Designing a nanobody against the phosphohistidine phosphatase SixA

Target, SixA: MRLYLMQHGKAKPKEVDPERNLSEEGVKEVERVAAFLEKAGIRVERIYHSGKRRAEQTAEIVAKHLGVEAKMAEGLDPLADIGIWAERLEKLDEDVMLVGHLPHLSRLANYLLSGNPDLDAVAFTFGGVVCLEREERKWRLLWAVRPEIVV

Starting nanobody (VHH): QVQLQESGGGLVQAGDSLRLSCTTSGSTFSIIAMGWFRQAPGEEREFGASISRSGRTYYADSVKGRFTISRDNAKNTVYLQMNSLKAEDTAVYYCAALAGFGPLPNIEVLYWGQGTQVTVSS

Co-folded model of the target and the binder:
């Protein structure tokens, strides 16, 4: 199975927007990445997000491009226990995208790849996507993309 | 919920040193990158230094070589050692819990401290 880990796009500061919706730049970057994923033929059964506005908006943009539904799920907040999704992913055989936050996404990715959530080997950025693949309970990094390399 | 409490600010002379501390509440300190920001009167808050969960550091050019960020996970505390202080270092210094680690603008602040005043007289 393939797992797509996406950090939400750039968001407005709380002082400007208490809900921290995506900034104009954040929307444009997420749209660009979503269009790239669509053109590349990326397919997922579901997109999950944390429920925070910035993650929800990011997930909805990608969902529109990929022709799937986005759904809120527990365990995707910035400081969430990585065990929640590590356990769920053991039971999943379908391709999914998780739209979330740091440090959670980084800790989850490093845990799946190495057993050490503190390895700090996989760099995320706003609107970036990291693709992991599980084969026979072993995880590998396949690729990562960032808005600045996608035109 | 994370609460951040700065201490160690005050009035010093140019050329002096000062050490700021920031203690966190809660059990999540060891999984968070930490940073120090500052805001001079009439200016926007600016990045000063950051330290990753694993102890890697990054500094703004204006403070590189003069300031040192460090952390003690056993005490849930991050420090800013400020040497060779200048009048232009006068600001409110804010501790921050960071979502990630890297160069600006890729740093998202999860939580801010209340700030501590540093005043450098010439």
């Amino acid at each position: 199975m393939r797992l797509y880990l996406m950090q939400h796009g750039k968001a407005k500061p709380k002082e400007v927007d208490p809900e921290r919706n995506l900034s104009e730049e954040g929307v444009k970057e997420v749209e660009r990445v979503a269009a790239f994923l669509e053109k590349a033929g990326i397919r997922v059964e579901r997109i999950y997000h944390s429920g925070k506005r910035r993650a929800e908006q990011t997930a909805e943009i990608v969902a529109k491009h990929l022709g799937v539904e986005a759904k809120m799920a527990e365990g995707l907040d910035p400081l969430a226990d990585i065990g929640i999704w590590a356990e769920r992913l053991e039971k999943l055989d379908e391709d999914v995208m998780l739209v979330g936050h740091l440090p959670h996404l980084s800790r989850l990715a490093n845990y799946l790849l190495s057993g050490n959530p503190d390895l700090d080997a996989v760099a995320f950025t706003f609107g970036g996507v990291v693709c992991l693949e599980r084969e026979e309970r072993k995880w590998r990094l396949l690729w990562a993309v960032r808005p600045e390399i996608v035109v | 919920q994370v609460q951040l409490q700065e201490s160690g600010g005050g009035l010093v002379q140019a050329g002096d040193s000062l050490r700021l501390s920031c203690t966190t509440s809660g059990s999540t300190f060891s999984i968070i990158a930490m940073g120090w920001f500052r805001q001079a009167p009439g200016e926007e808050r600016e990045f000063g230094a950051s330290i990753s969960r694993s102890g890697r550091t990054y500094y703004a050019d204006s403070v590189k070589g003069r300031f040192t960020i460090s952390r003690d996970n056993a005490k849930n505390t991050v420090y800013l050692q400020m040497n060779s202080l200048k009048a232009e270092d006068t600001a409110v210094y804010y501790c921050a819990a960071l979502a990630g680690f890297g160069p600006l603008p890729n740093i998202e602040v999860l939580y801010w401290g209340q700030g501590t005043q540093v005043t450098v007289s010439s």

The site on SixA included a hydrophobic patch (Pro78, Leu79, Leu102), a basic cluster (His8, Arg20, Arg54), a helix bearing Ser106 and Arg107, and a loop running from the acidic Asp118 and Asp120 to Phe126. The binder initially met these with CDR1 against target Leu79 and Arg107, CDR2 beside the two aspartates, and CDR3 spanning the hydrophobic patch and the basic cluster. Numbering is sequential along each chain and follows no antibody scheme.

All structures and outcomes here were predicted by a model, and none was tested by experiment. Each trial edited the best design so far, called the reference, and was compared with it. Edited residues always belong to the binder.

1. The first trial put aspartate in place of both Arg53 and Asn106. Arg53, in CDR2, had formed a salt bridge with target Asp118 while lying against the like-charged target Arg107; Asn106, in CDR3, had grazed target Thr125 and Phe126. The variant came out far behind in the prediction and was dropped. It could not be placed reliably on SixA. A carboxylate at 53 may have been repelled by the acidic loop, although either edit could have been responsible.

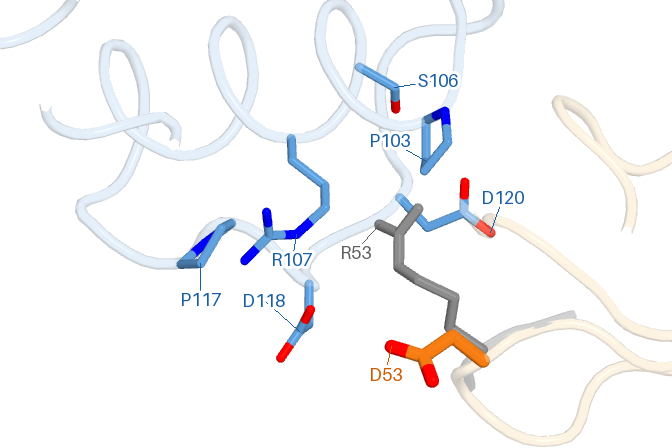
Aspartate in place of Arg53, overlaid on the reference pose, with the old side chain gray, the new one orange, and target residues including Arg107, Asp118 and Asp120 blue. Only one of the repeated predictions is pictured each time, with dashes for its possible hydrogen bonds; a bond that most other predictions lack is treated as absent in the text.

2. Leucine went in place of Ile32, which had rested on target Leu79, and serine in place of Arg53, the partner of target Asp118. The ranking was about the same, so the reference stayed. Leu32 kept the hydrophobic contact, while Ser53 made no lasting contact. Losing the salt bridge may have been offset by removing a positive charge from beside target Arg107.

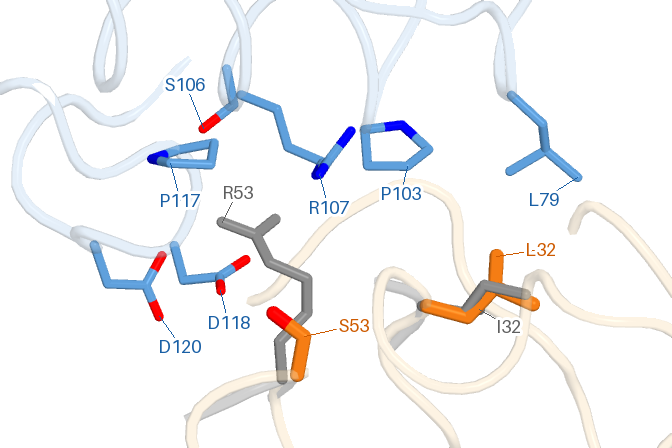
Serine in place of Arg53 and leucine in place of Ile32, with target Leu79, Arg107 and Asp118.

3. This trial put leucine in place of Arg53, proline in place of Ser54 and leucine in place of Ile107. Arg53 had contacted target Arg107 and Asp118, Ser54 had lacked a steady partner, and Ile107 had brushed target Phe126. The variant came out roughly level and was not kept. Leu53 and Pro54 lightly touched target Asp118, Leu107 still brushed target Phe126, and binder Leu110 gained contact with target Leu79. Again the arginine appeared dispensable.

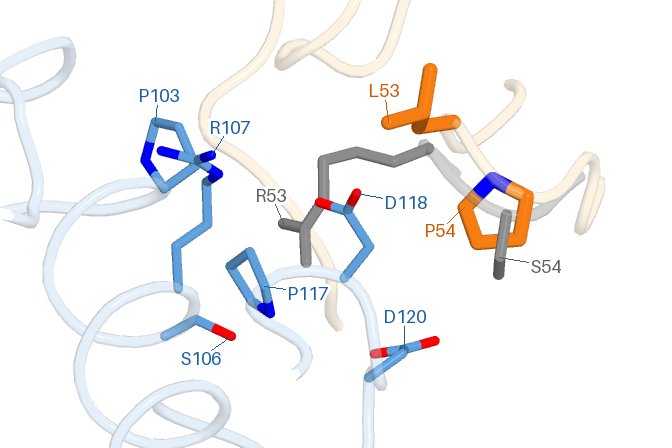
Leucine in place of Arg53 and proline in place of Ser54, near target Arg107, Asp118 and Asp120.

4. Valine in place of Ile32 was paired with serine in place of Leu110; the old residues had lain against target Leu79 and Pro78, respectively. Predicted binding was greatly reduced, and both edits were discarded. No dependable binding arrangement emerged. Both edits took hydrocarbon away from the hydrophobic patch, and the small, polar serine was plausibly the more disruptive.

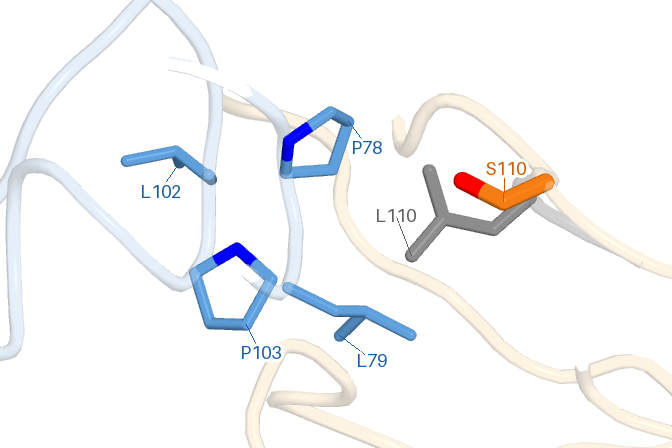
Serine in place of Leu110, overlaid on the reference pose beside target Pro78, Leu79 and Leu102.

5. Serine went in place of Asn106, at the fringe of target Thr125 and Phe126, and glutamate in place of Leu110, which had covered target Pro78. This design ranked far lower and was set aside. Its position on the target was uncertain. Pressing a charge against a nonpolar patch is costly, which suggested Glu110 as the cause, though it was not tested alone.

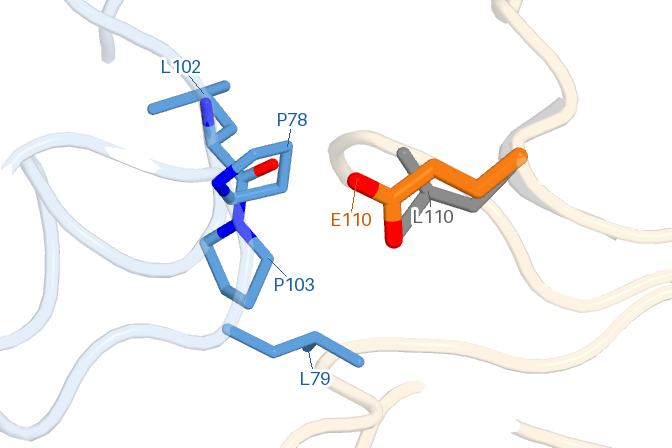
Glutamate in place of Leu110, overlaid on the reference pose beside target Pro78, Leu79 and Leu102.

6. The edits were serine in place of Arg53, tyrosine in place of Ser54 and methionine in place of Gly100. Only Arg53 had held steady contacts, with target Arg107 and Asp118. The combination was expected to hurt and was not adopted. The model could not settle on a complex. Since Ser53 had been tolerated in trial 2, the added bulk at 54 or 100 was the likelier problem.

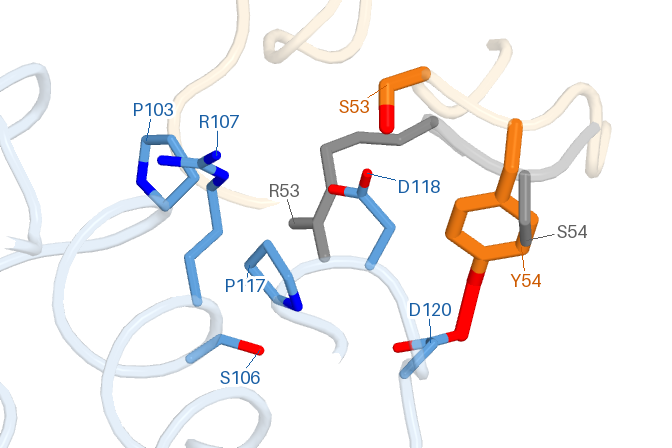
Serine in place of Arg53 and tyrosine in place of Ser54, near target Arg107, Asp118 and Asp120.

7. Asparagine went in place of Thr28, which had leaned on target Leu79, and aspartate in place of Pro105, which had skimmed target Phe126. The pair came out ahead in the prediction, and both edits entered the reference. The new residues kept much the same contacts, while Trp112, in the binder's framework, gained a hydrogen bond to target Glu15. Removing the proline may have let CDR3 settle differently, but the local contacts did not explain the gain, and neither edit could be credited alone.

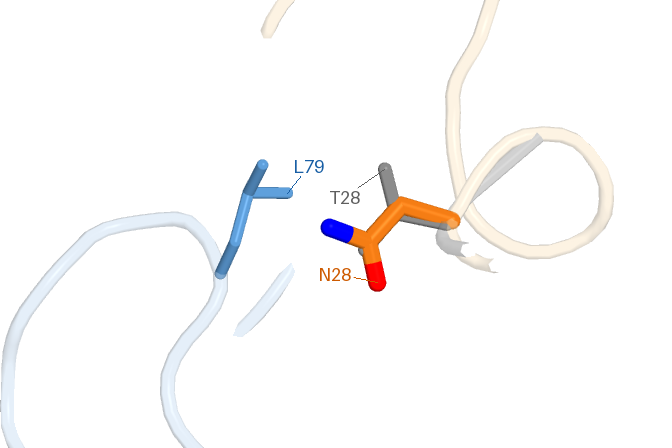
Asparagine in place of Thr28, beside target Leu79.

8. Leucine in place of Ile31 came with isoleucine in place of Leu110. Ile31, in CDR1, had touched target Leu79 and Arg107, and Leu110 had sat on target Pro78. The variant ranked lower, leaving the reference as it was. Its contacts could not be read with confidence. Both edits preserved size and hydrophobicity, so side-chain branching probably mattered at one or both positions.

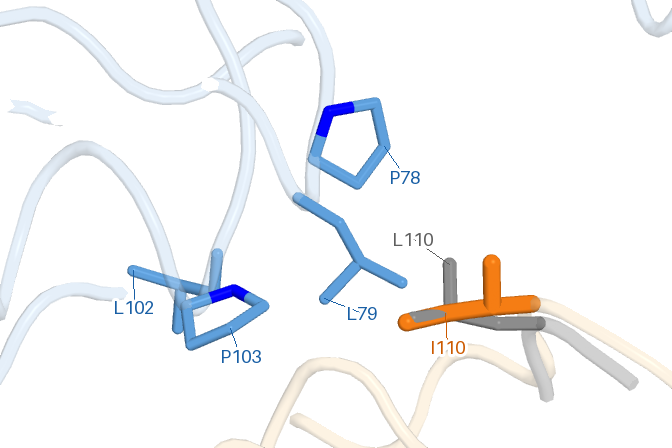
Isoleucine in place of Leu110, with target Pro78, Leu79 and Leu102.

9. This trial put valine in place of Ile31, arginine in place of Asp105 and leucine in place of Tyr111. Ile31 had lain against target Leu79 and Arg107, while Asp105 and Tyr111 had only grazed target Phe126 and Leu79, respectively. The design fell far behind in the prediction and was dropped. With no reliable complex, the cause stayed open. Reversing the charge at 105 or losing the ring at 111 may have disturbed CDR3.

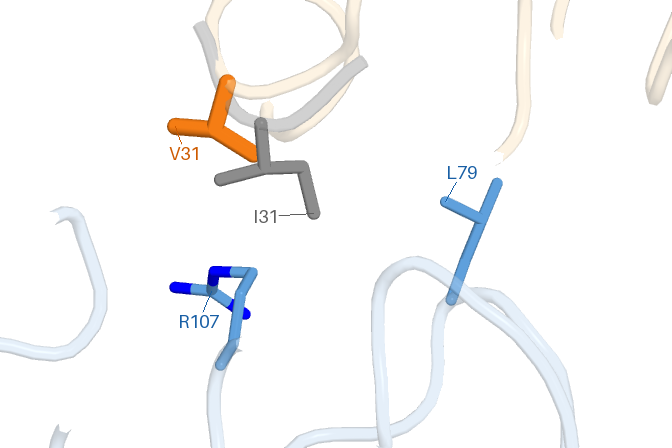
Valine in place of Ile31, with target Leu79 and Arg107.

10. Valine went in place of Ile31, tyrosine in place of Arg53 and proline in place of Arg56. Ile31 had contacted target Leu79 and Arg107, Arg53 had met target Arg107 and the backbone of target Pro117, and Arg56 had formed a salt bridge with target Asp120. Predicted binding was reduced, and nothing was carried forward. The binder had no clear placement. Proline at 56 removed the bridging charge and constrained the backbone, a plausible but unproven explanation.

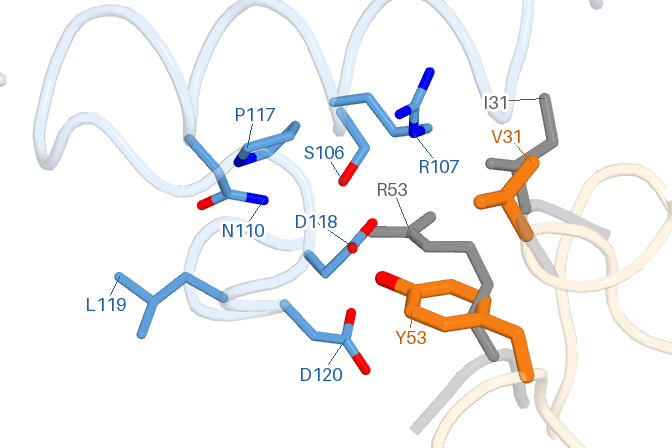
Tyrosine in place of Arg53 and valine in place of Ile31, near target Arg107, Pro117 and Asp118.

11. Tyrosine in place of Arg53 was combined with arginine in place of Ser54 and leucine in place of Ala99. Arg53 had touched target Arg107 and Pro117, Ser54 had held no steady contact, and Ala99 had fitted against target Leu102. The variant ranked far lower and was discarded. No trustworthy arrangement was found. Leucine may have been too large for the space at 99, though the bulky pair in CDR2 could also have interfered.

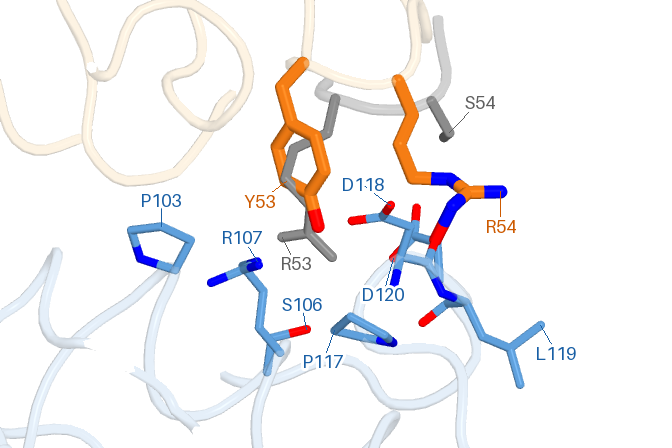
Tyrosine in place of Arg53 and arginine in place of Ser54, near target Arg107, Asp118 and Asp120.

12. Valine went in place of Ile31, the neighbor of target Leu79 and Arg107, and arginine in place of Asn106, which in this reference had rested on target Thr125 and hydrogen-bonded to the backbone of target Phe124. Predicted binding was essentially unchanged, and the reference stood. Val31 touched only target Arg107, Arg106 lay near the like-charged target Arg146, and binder Arg53 left target Arg107. Relieving one repulsion may have balanced adding another. The result also suggested that Val31 alone had not caused the losses in trials 9 and 10.

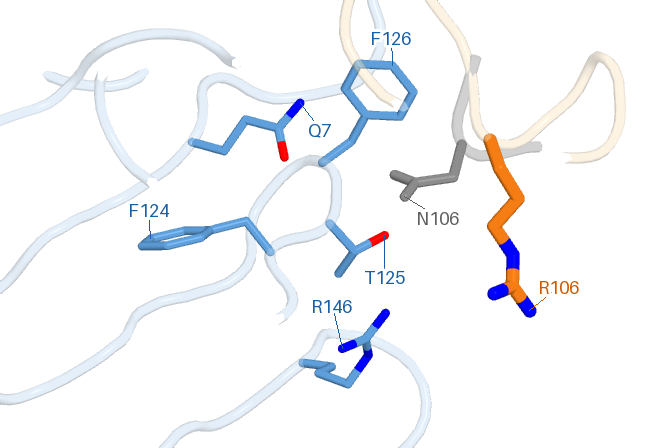
Arginine in place of Asn106, with target Phe124, Thr125, Phe126 and Arg146.

13. The edits were methionine in place of Ile31, which had contacted target Leu79 and Arg107, and aspartate in place of Glu108. That CDR3 glutamate had formed salt bridges with target Arg20 and Arg54, hydrogen-bonded to target His8 and lain against target Phe126. The pair was expected to hurt and was not kept. Asp108 retained target Arg20 and Phe126 but lost His8 and Arg54, and Met31 kept only target Arg107. Binder Arg56 lost its salt bridge, and binder Asn106 shifted its hydrogen bond to target Thr125. Aspartate, one methylene shorter, probably could not span the basic cluster, although Met31 may have contributed.

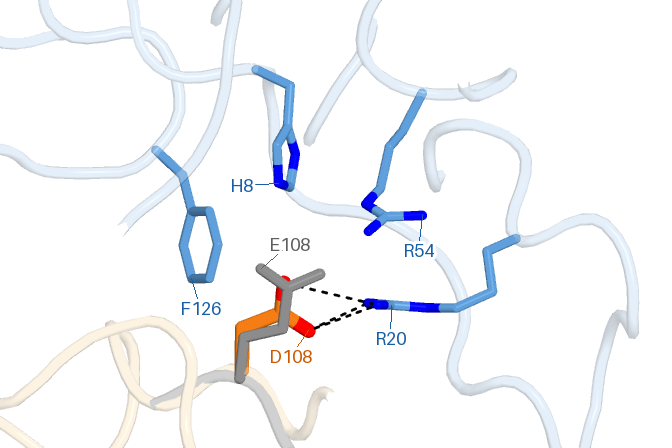
Aspartate in place of Glu108, with target His8, Arg20, Arg54 and Phe126.

14. Tyrosine went in place of Phe101, a CDR3 residue without a steady partner, and glutamine in place of Asn106, which had engaged target Phe124 and Thr125. The variant ranked higher and became the reference. Tyr101 hydrogen-bonded to target Asp120, and Gln106 to target Thr125. The added hydroxyl plausibly gave the ring a polar attachment to the target loop, though this trial did not separate the two edits.

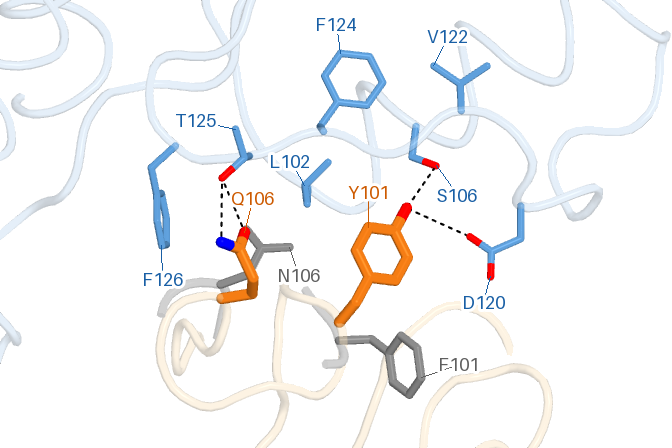
Glutamine in place of Asn106 and tyrosine in place of Phe101, with target Asp120, Phe124 and Thr125.

15. Serine in place of Arg53 came with asparagine in place of Gln106. Arg53 had contacted target Arg107, Pro117 and Asp118, and Gln106 had hydrogen-bonded to target Thr125. The prediction showed little difference, so the reference was retained. Ser53 had no stable partner, while Asn106 preserved the hydrogen bond. Either amide seemed adequate, which pointed to Tyr101 as the likelier source of the preceding gain.

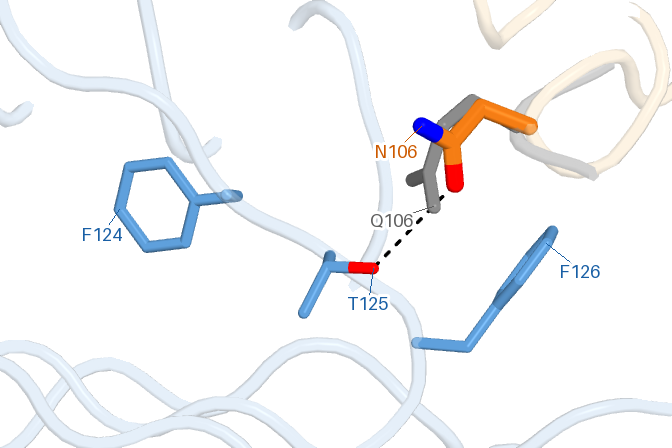
Asparagine in place of Gln106, with target Phe124, Thr125 and Phe126.

16. Serine in place of Arg53 and asparagine in place of Gln106 were tried again, now with aspartate in place of the binder's Pro103. The first two positions had held the contacts just described, and the proline had held no steady one. Predicted binding was improved, and all three edits were carried forward. Neither Ser53 nor Asp103 steadily touched SixA, but binder Ser54 gained a hydrogen bond to target Asp120, and Asn106 settled against target Thr125 and Phe126. Binder Tyr101 traded target Asp120 for a hydrogen bond to the backbone of target Val122 and contact with target Ala123, while binder Ala99 lost target Leu102. Only Asp103 distinguished this design from that of trial 15, so it made the difference in this background, perhaps by letting CDR3 reshape.

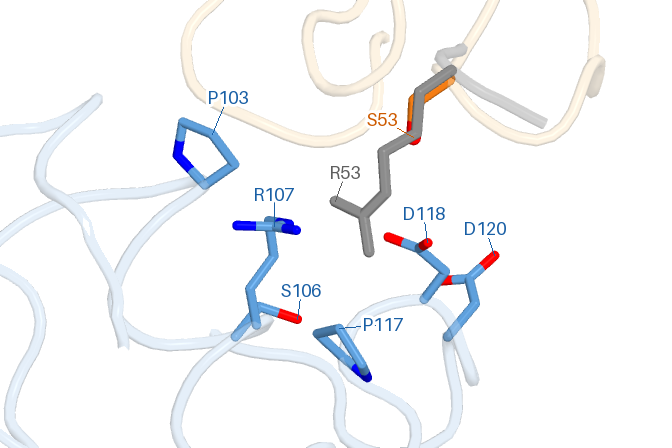
Serine in place of Arg53, near target Arg107, Pro117, Asp118 and Asp120.

17. Lysine went in place of Asn28, valine in place of Ile31 and tryptophan in place of Tyr101. Asn28 had touched target Leu79, and Ile31 target Arg107. Tyr101 had nestled among target Leu102, Ser106, Ala123 and Phe124, hydrogen-bonding to that serine and to the backbone of target Val122 and Phe124. The variant came out far behind in the prediction and was dropped. Lys28 and Val31 kept their positions' contacts, but Trp101 lay against target Asp120 and Ala123, hydrogen-bonding to the aspartate. The larger ring, lacking a hydroxyl, probably could not reproduce the tyrosine's fit, though the other edits may have shared in the loss.

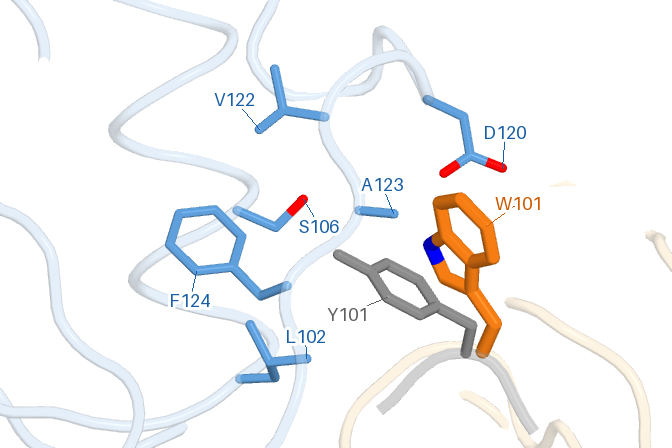
Tryptophan in place of Tyr101, with target Leu102, Ser106, Asp120, Val122, Ala123 and Phe124.

The best design overall came from trial 16. It differed from the start by Asn28, Ser53, Tyr101, Asp103 and Asp105, with position 106 back at asparagine. It ranked far higher than the starting nanobody, and its interface was predicted with moderate confidence.

Final nanobody: QVQLQESGGGLVQAGDSLRLSCTTSGSNFSIIAMGWFRQAPGEEREFGASISSSGRTYYADSVKGRFTISRDNAKNTVYLQMNSLKAEDTAVYYCAALAGYGDLDNIEVLYWGQGTQVTVSS

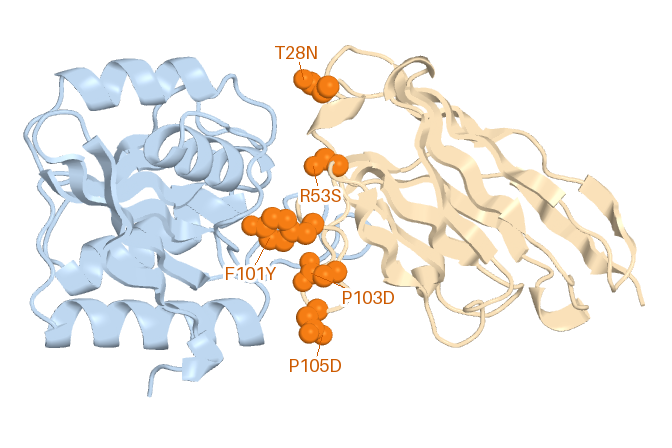
The final complex, with SixA pale blue, the nanobody pale orange, and side chains that differ from the start as orange spheres.

Against this target, the predictions favored an interface carried mainly by CDR3. They favored a glutamate at 108, long enough to reach target His8, Arg20 and Arg54; a tyrosine at 101, combining ring packing with hydrogen bonds to target Ser106 and the loop backbone; and a leucine at 110 over target Pro78. Supporting contacts came from an amide at 106 beside target Thr125, aliphatic residues at 31 and 32 against target Arg107 and Leu79, binder Ser54 and Arg56 at target Asp120, and binder Trp112 at target Glu15. Position 53 did not need its arginine, and the favored design had aspartates in place of the prolines at 103 and 105, despite little direct contact there.

The changes to avoid were less certain, because they came in combinations. The predictions disfavored designs with a polar or differently branched residue at 110, a shorter acid at 108, tryptophan at 101, proline at 56, aspartates at both 53 and 106, or large side chains at 54, 99 and 100.